# Mutating a minibinder against RecX

The target was regulatory protein RecX from Thermoanaerobaculum.

Target sequence: MGPKKAKTAHTVALELLNRRALSEDELRKKLLKRGFGSKEVEQELSRLRRAGLVSDLELARMVVRSKLQTGHGRWALRVALRQRGIDVKVSERVLAELAPEDEDGALSRALEKALRRYEGEEASLRRQKVVRYLLGRGFGLAAALRATEFLGGELDEEALVEPGNPEDVS

Starting binder: DDDEPIFWEIFEKEVLEFIEAFAKFKGILSKEDKKEIKKLAKKELEKFKKTFSAKDYSDDVFDNILYVVRRVFKKFRKK

A model of the two together, with the target as the first chain:
């Protein structure tokens, strides 16, 4: 095996995108870390964007769809999008596209998981744990309270805001 | 970064919505009590913003919302 020719930013970018969908910011950071100059990186990002090979809007839609399917609410969507390097304007645009039934479906999926997880708990304690689970999944308190109304029980802020076990929300 | 003011606006909105829902759930309905809770919320939000500097708050955002809510209602109950 003779020495390999140095790869261009274009070739490296395509290899990275083939392994995983990336935001422009994620791809920029990876190319800079590989030693490509800022000017070359920005030219390549522009080329890829124009060709439709990298799109923050499409990545955001993908992330949102996946998180809704696994039972997550708006706040968790915002965190996930931020962690993927998607700016707030794109994130809020994609979140504005959500239909109420998409959010209700995600809430129902999360509720079903929480009810199974806390099956057998005393009724008052069960509602507290289910509400906390829903909050940890990024749903609002009003929605969580409505969704758990049938369980009954009294809640207080300490029970809701105590640091939770990470597994309670996965 | 350029997104930080927008995130703080969203954070403040989420805290206030949480506080309103919880107060309603606990039956805190008088105009006097709502005014005081809102005053406490503004004070605690300003403290939090000064303490929680340029760190990426998106990793701990939900825990941070709950932290502020706890402090507001803890102080309200002491009244």
């Amino acid at each position: 095996m003779g020495p390999k020719k140095a790869k261009t930013a274009h070739t490296v970018a395509l290899e990275l995108l083939n392994r995983r969908a990336l935001s422009e910011d994620e791809l920029r950071k990876k190319l800079l870390k590989r030693g490509f100059g800022s000017k070359e990186v920005e030219q390549e990002l522009s080329r890829l964007r124009r060709a439709g090979l990298v799109s923050d809007l499409e990545l955001a839609r993908m992330v949102v769809r996946s998180k809704l399917q696994t039972g997550h609410g708006r706040w968790a969507l915002r965190v996930a999008l931020r962690q993927r390097g998607i700016d707030v304007k794109v994130s809020e645009r994609v979140l504005a596209e959500l239909a109420p039934e998409d959010e209700d479906g995600a809430l129902s999926r999360a509720l079903e998981k929480a009810l199974r997880r806390y099956e057998g708990e005393e009724a008052s304690l069960r509602r507290q744990k289910v509400v906390r689970y829903l909050l940890g999944r990024g749903f609002g308190l009003a929605a969580a309270l409505r969704a758990t109304e049938f369980l009954g029980g009294e809640l207080d802020e300490e029970a809701l805001v105590e640091p939770g076990n990470p597994e309670d929300v996965s | 970064d350029d997104d930080e003011p927008i995130f703080w606006e969203i954070f403040e909105k989420e805290v206030l919505e949480f506080i309103e829902a919880f107060a309603k759930f606990k039956g805190i309905l008088s105009k006097e009590d709502k005014k005081e809770i809102k005053k406490l919320a503004k004070k605690e939000l300003e403290k939090f913003k000064k303490t929680f500097s340029a760190k990426d708050y998106s990793d701990d955002v939900f825990d941070n919302i709950l932290y502020v809510v706890r402090r507001v209602f803890k102080k309200f109950r002491k009244k």

The structures and effects described here are all model predictions, untested by experiment.

## Design 1: His7 and His26

Scoring histidine in place of both Phe7 and Lys26, in the binder's first helix, suggested far poorer binding than the starting reference. Phe7 had rested against the target's Arg82, while Lys26 only grazed its Leu155 and Asp156. The mutant could not be placed reliably, so the contacts offered no explanation.

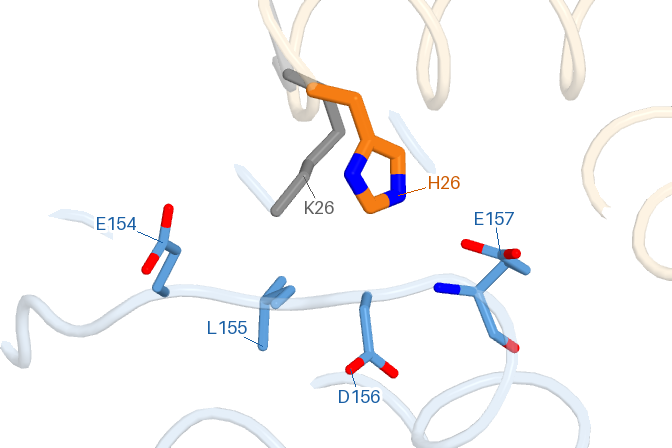
Histidine (orange) in place of Lys26 (gray), overlaid on the earlier pose, with target residues Glu154 to Glu157 in blue. Each close-up shows one of several predicted models, with close polar atoms joined by dashes; a bond that most other predictions lack is treated as absent in the text.

## Design 2: Glu7 and Leu62

Glutamate in place of Phe7, with leucine in place of Phe62 in the third helix, was predicted to stabilize binding and became the reference. Position 7 moved from the target's Arg82 to its Val88. Leu62 kept the hydrophobic contact with target Leu135 but gave up Gly136, and the binder's Tyr57 gained a hydrogen bond to target Arg78. An acid plausibly suited this arginine-rich patch, though neither mutation was isolated.

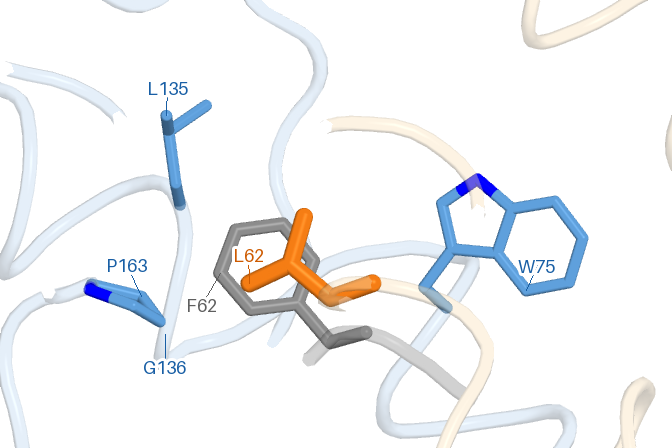
Leucine in place of Phe62, with target Trp75, Leu135 and Gly136.

## Design 3: Asn18 and Tyr25

The design with asparagine in place of Phe18 and tyrosine in place of Phe25 was expected to bind more strongly, and both were carried forward. These first-helix residues each gave up some packing but gained a hydrogen bond to the target's backbone: Asn18 at Leu141, and Tyr25 at Leu155. Tyr25 still lay against target Leu145 and Leu155, and the binder's Glu7 now formed a salt bridge with target Arg82. I suspect these directional contacts repaid the lost nonpolar surface.

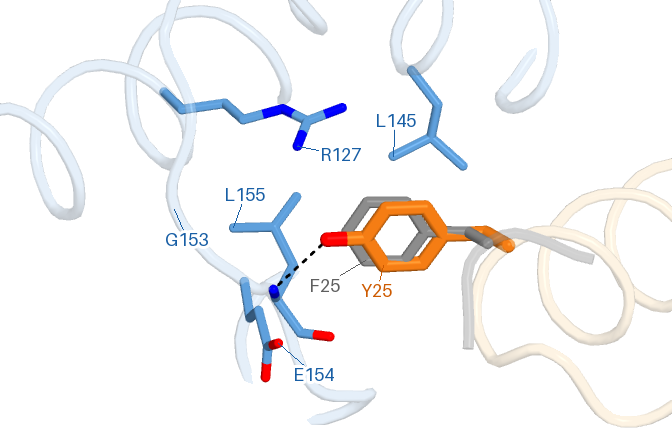
Tyrosine in place of Phe25, with target Arg127, Leu145 and Leu155.

## Design 4: Leu22 and Asn58

With leucine in place of Phe22 and asparagine in place of Ser58, predicted affinity fell far below the reference. The Phe22 ring had spanned the target's Leu141, Asp156, Glu157 and Leu160, whereas leucine reached only Leu141 and Glu157. The binder's Lys26 also traded its backbone hydrogen bond to target Leu155 for a salt bridge with Glu157. Loop position 58 hardly met the target either way, making the missing ring the likelier cause.

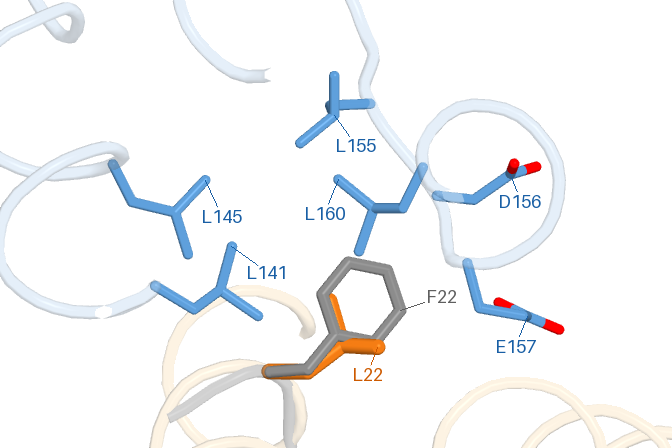
Leucine in place of Phe22, with target Leu141, Asp156, Glu157 and Leu160.

## Design 5: Pro59 and Met66

Proline in place of Asp59, with methionine in place of Leu66, was computed to favor binding and gave a new reference. Asp59 had hydrogen-bonded to the target's Gln83; proline instead leaned on its Val79 and, near the start of the third helix, may have steadied the backbone. The longer methionine kept target Leu135 and also reached Leu160. Either mutation could have supplied the gain.

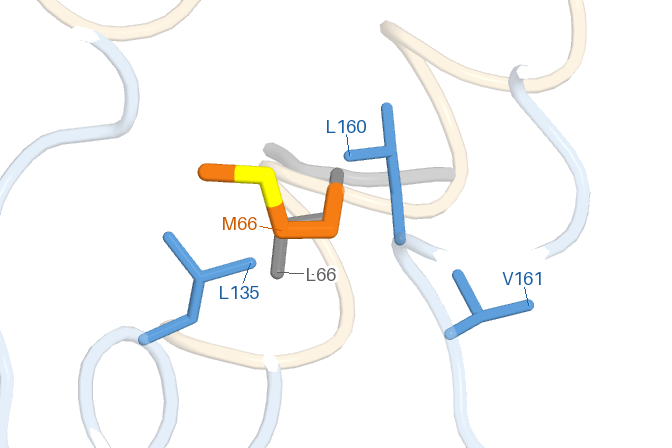
Methionine in place of Leu66, with target Leu135, Leu160 and Val161.

## Design 6: Tyr18 and Lys70

Scoring tyrosine in place of Asn18 and lysine in place of Arg70 pointed to much poorer binding. Tyrosine added packing on the target's Leu135 and Gly140 but switched the backbone hydrogen bond from Leu141 to Phe139. In the third helix, Arg70 had lain along target Glu157, Glu158 and Val161, forming a salt bridge with Glu158; lysine merely brushed Val161. The binder's Tyr67 and Val69 also lost contact with this end of the target.

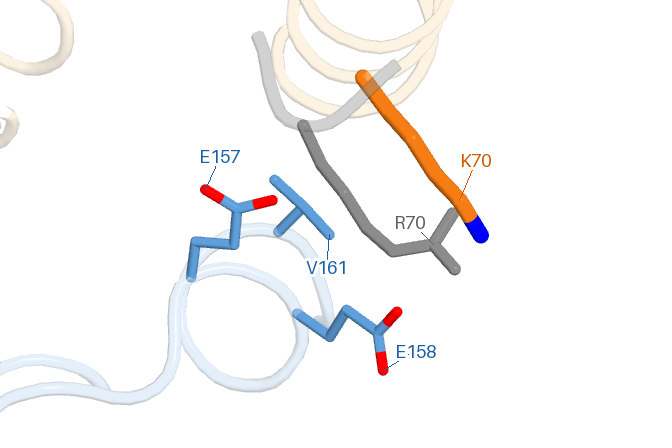
Lysine in place of Arg70, with target Glu157, Glu158 and Val161.

## Design 7: Arg14 and Ile62

Arginine in place of Glu14, with isoleucine in place of Leu62, was modelled as destabilizing for binding. Arg14 stayed on the target's Trp75 and added a hydrogen bond to its Phe139 backbone. Leu62, which by now sat against target Trp75 and Gly138, gave way to an isoleucine touching only Leu135. A positive charge near target Arg78, or a poorly fitting branched side chain, could each have been responsible.

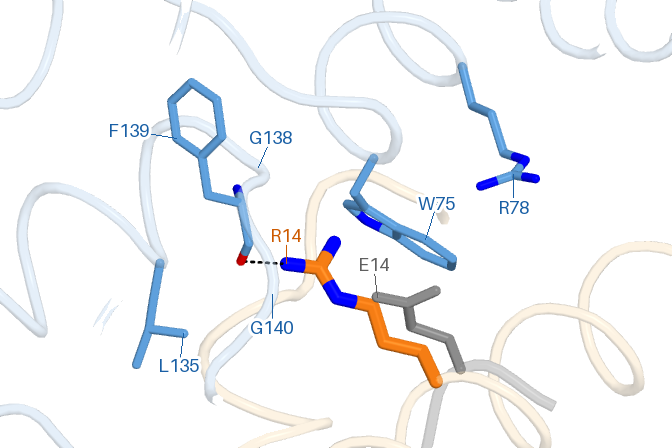
Arginine in place of Glu14, with target Trp75, Arg78 and Phe139.

## Design 8: Tyr18 and Ile61

The design with tyrosine in place of Asn18 and isoleucine in place of Val61 was expected to bind far more weakly than the reference. Position 61 stayed on the target's Trp75. Tyr18 behaved as in design 6, and the binder's Tyr67 and Val69 again lost target Val161 and Leu160. This recurrence implicated tyrosine, whose bulk may have displaced the third helix despite making more contacts itself.

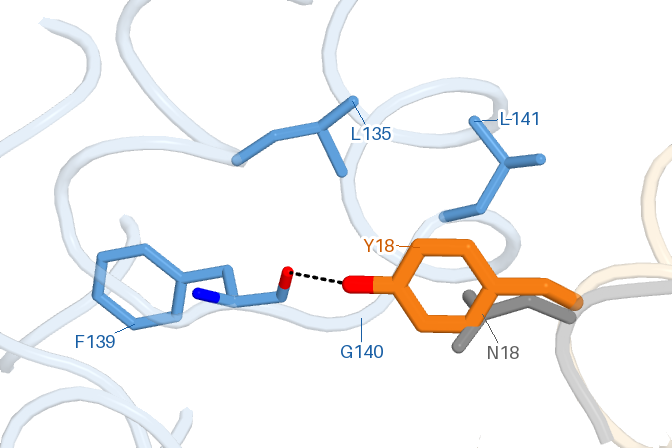
Tyrosine in place of Asn18, with target Leu135, Phe139, Gly140 and Leu141.

## Design 9: Val10 and Asn58

With valine in place of Ile10 and asparagine in place of Ser58, predicted affinity stayed about level, and the reference was retained. The shorter valine still reached the target's Trp75, Arg78 and Glu92, and position 58 remained peripheral. Tolerance of Asn58 here strengthened the case against Leu22 in design 4.

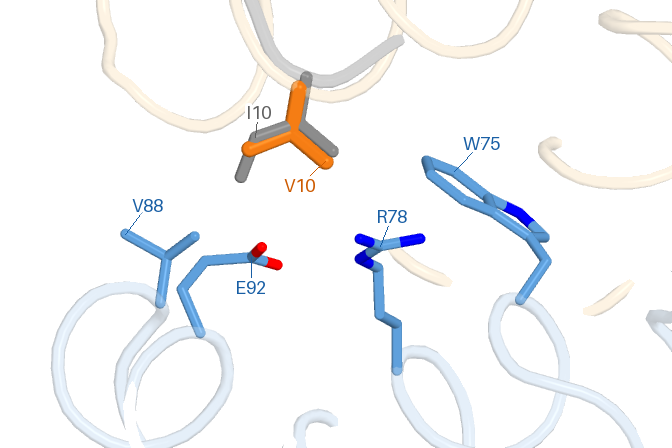
Valine in place of Ile10, with target Trp75, Arg78 and Glu92.

## Design 10: Ala14 and Met65

Alanine in place of Glu14, with methionine in place of Ile65, was computed to be roughly neutral for binding, and neither was kept. Both positions touched the target's Trp75 before and after. The acid at 14 therefore seemed dispensable, perhaps because the contact with the indole needed only a little nonpolar surface.

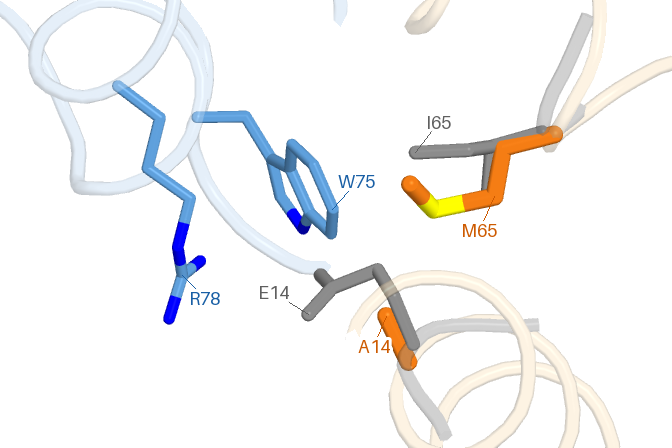
Alanine in place of Glu14 and methionine in place of Ile65, with target Trp75 and Arg78.

## Design 11: Gln14 and Leu25

Scoring glutamine in place of Glu14 and leucine in place of Tyr25 suggested far poorer binding. Gln14 left the target's Trp75 and only skimmed Gly140. Leu25 still touched target Leu145 and Leu155 but, lacking a hydroxyl, lost the backbone hydrogen bond. The binder's Tyr67, Val69 and Phe73 also lost their contacts. Since alanine had been tolerated at 14, I leaned toward the loss of tyrosine as the cause, without clearing glutamine.

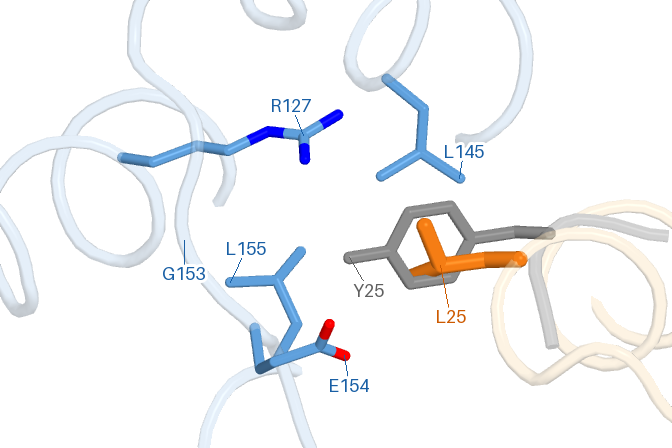
Leucine in place of Tyr25, with target Leu145, Glu154 and Leu155.

## Design 12: His21 and Phe62

Histidine in place of Ala21, with phenylalanine in place of Leu62, was predicted to be strongly destabilizing for binding. Ala21 had fitted against the target's Ala142, whereas histidine found no lasting partner. Phe62 kept target Trp75 and exchanged Gly138 for Ala76, Val79 and Arg137, and the binder shifted its pose. Either larger side chain may have crowded a close fit.

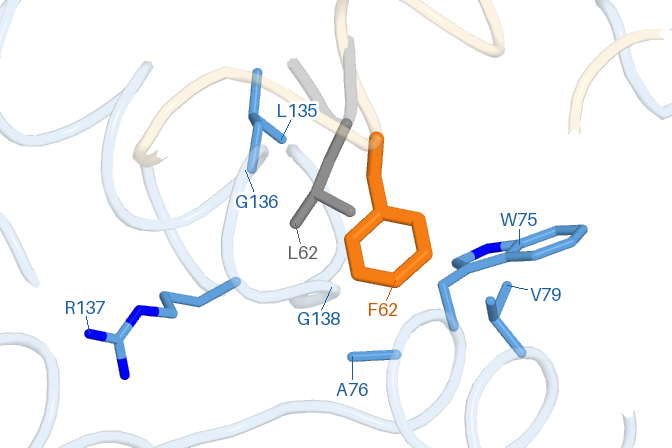
Phenylalanine in place of Leu62, the old binder overlaid on the new pose, with target Trp75, Ala76, Val79 and Arg137.

## Design 13: Phe57 and Lys70

The design with phenylalanine in place of Tyr57 and lysine in place of Arg70 was expected to bind on par with the reference, which stood. The ring at loop position 57 stayed against the target's Trp75 and Arg82 without its hydroxyl. This time lysine preserved arginine's contacts, including the salt bridge to target Glu158, again pointing to Tyr18 as the trouble in design 6.

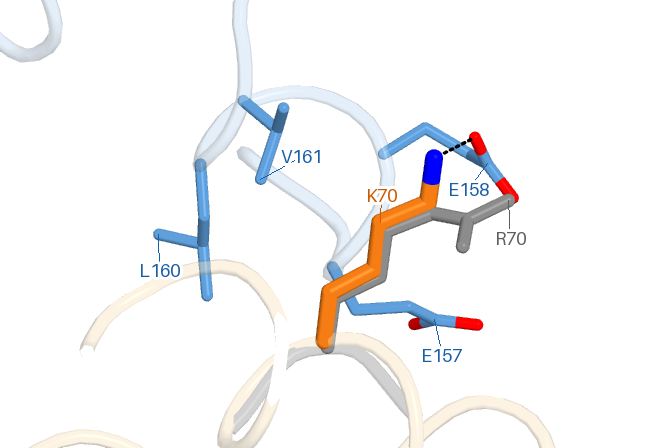
Lysine in place of Arg70, with target Glu157, Glu158 and Val161.

## Design 14: His57 and Gln66

With histidine in place of Tyr57 and glutamine in place of Met66, predicted affinity hardly departed from the reference, and neither was adopted. His57 kept the target's Arg82 but lost Trp75. Glutamine, similar in length to methionine, still touched target Leu135 and Leu160, so reach may have mattered more than hydrophobicity there.

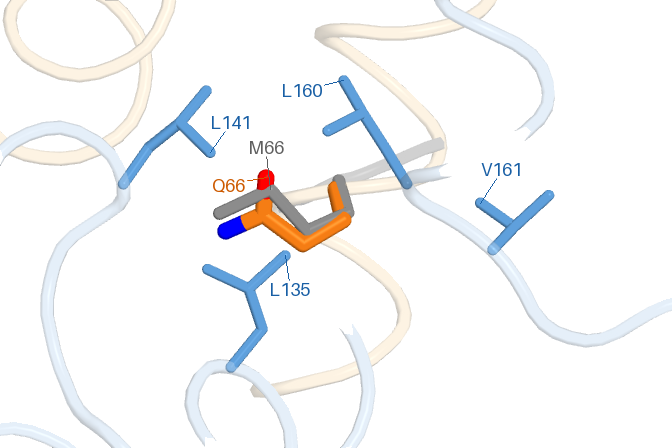
Glutamine in place of Met66, with target Leu135 and Leu160.

## Design 15: Met62 and Phe69

Methionine in place of Leu62, with phenylalanine in place of Val69, was computed to be unfavorable for binding. Met62 kept the target's Trp75 but lost Gly138. Phe69 added target Leu141 and Glu157 to valine's contact with Leu160, while the binder's Arg70 lost Glu157 and its Tyr67 lost Val161. The ring may have displaced its neighbors, though the two effects were not separated.

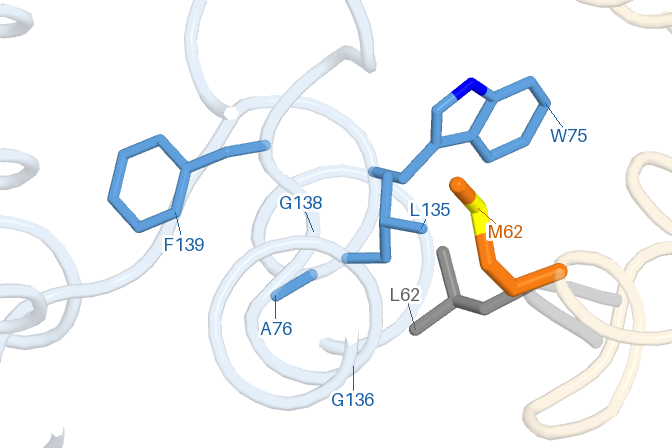
Methionine in place of Leu62, with target Trp75, Leu135 and Gly138.

## What RecX wanted from a binder

The best overall was design 5, carrying Glu7, Asn18, Tyr25, Pro59, Leu62 and Met66. It had a confidently modelled interface and was predicted to bind far better than the start.

Final binder: DDDEPIEWEIFEKEVLENIEAFAKYKGILSKEDKKEIKKLAKKELEKFKKTFSAKDYSPDVLDNIMYVVRRVFKKFRKK

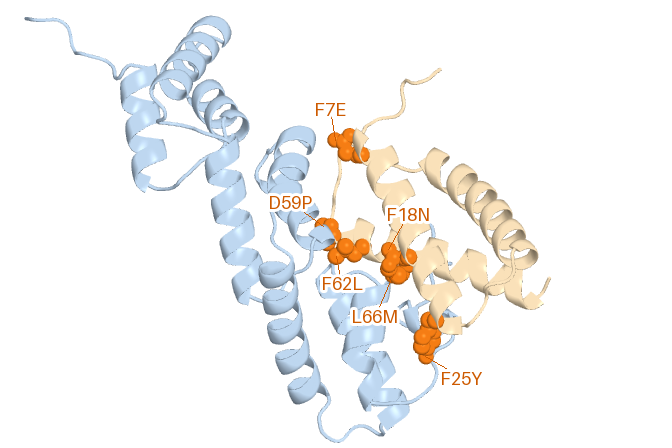
The final complex, with the target pale blue, the binder pale orange and the mutated side chains as orange spheres.

Although mutations always came in pairs, the predictions most clearly favored three first-helix residues: a small polar Asn18 bonding to the target's Leu141 backbone, an aromatic Phe22 spanning its Leu141 and Leu160, and Tyr25 bonding to its Leu155 backbone.

Around the target's Trp75, they favored a nonpolar collar including binder positions 10, 57, 61, 62 and 65. Conservative changes were tolerated at 10, 57 and 65, whereas every design replacing Leu62 fared worse. The favored design also set proline at 59 against target Val79 and a long side chain at 66 between target Leu135 and Leu160. Its charges were complementary: Glu7 met target Arg82, Arg77 met target Glu157, and either arginine or lysine at 70 met target Glu158.

The predictions argued against tyrosine at 18, leucine at 22 or 25 and, less certainly, paired histidines at 7 and 26, arginine at 14, or added bulk at 21 and 69. Extra contacts from one large side chain were not favored when its neighbors lost theirs.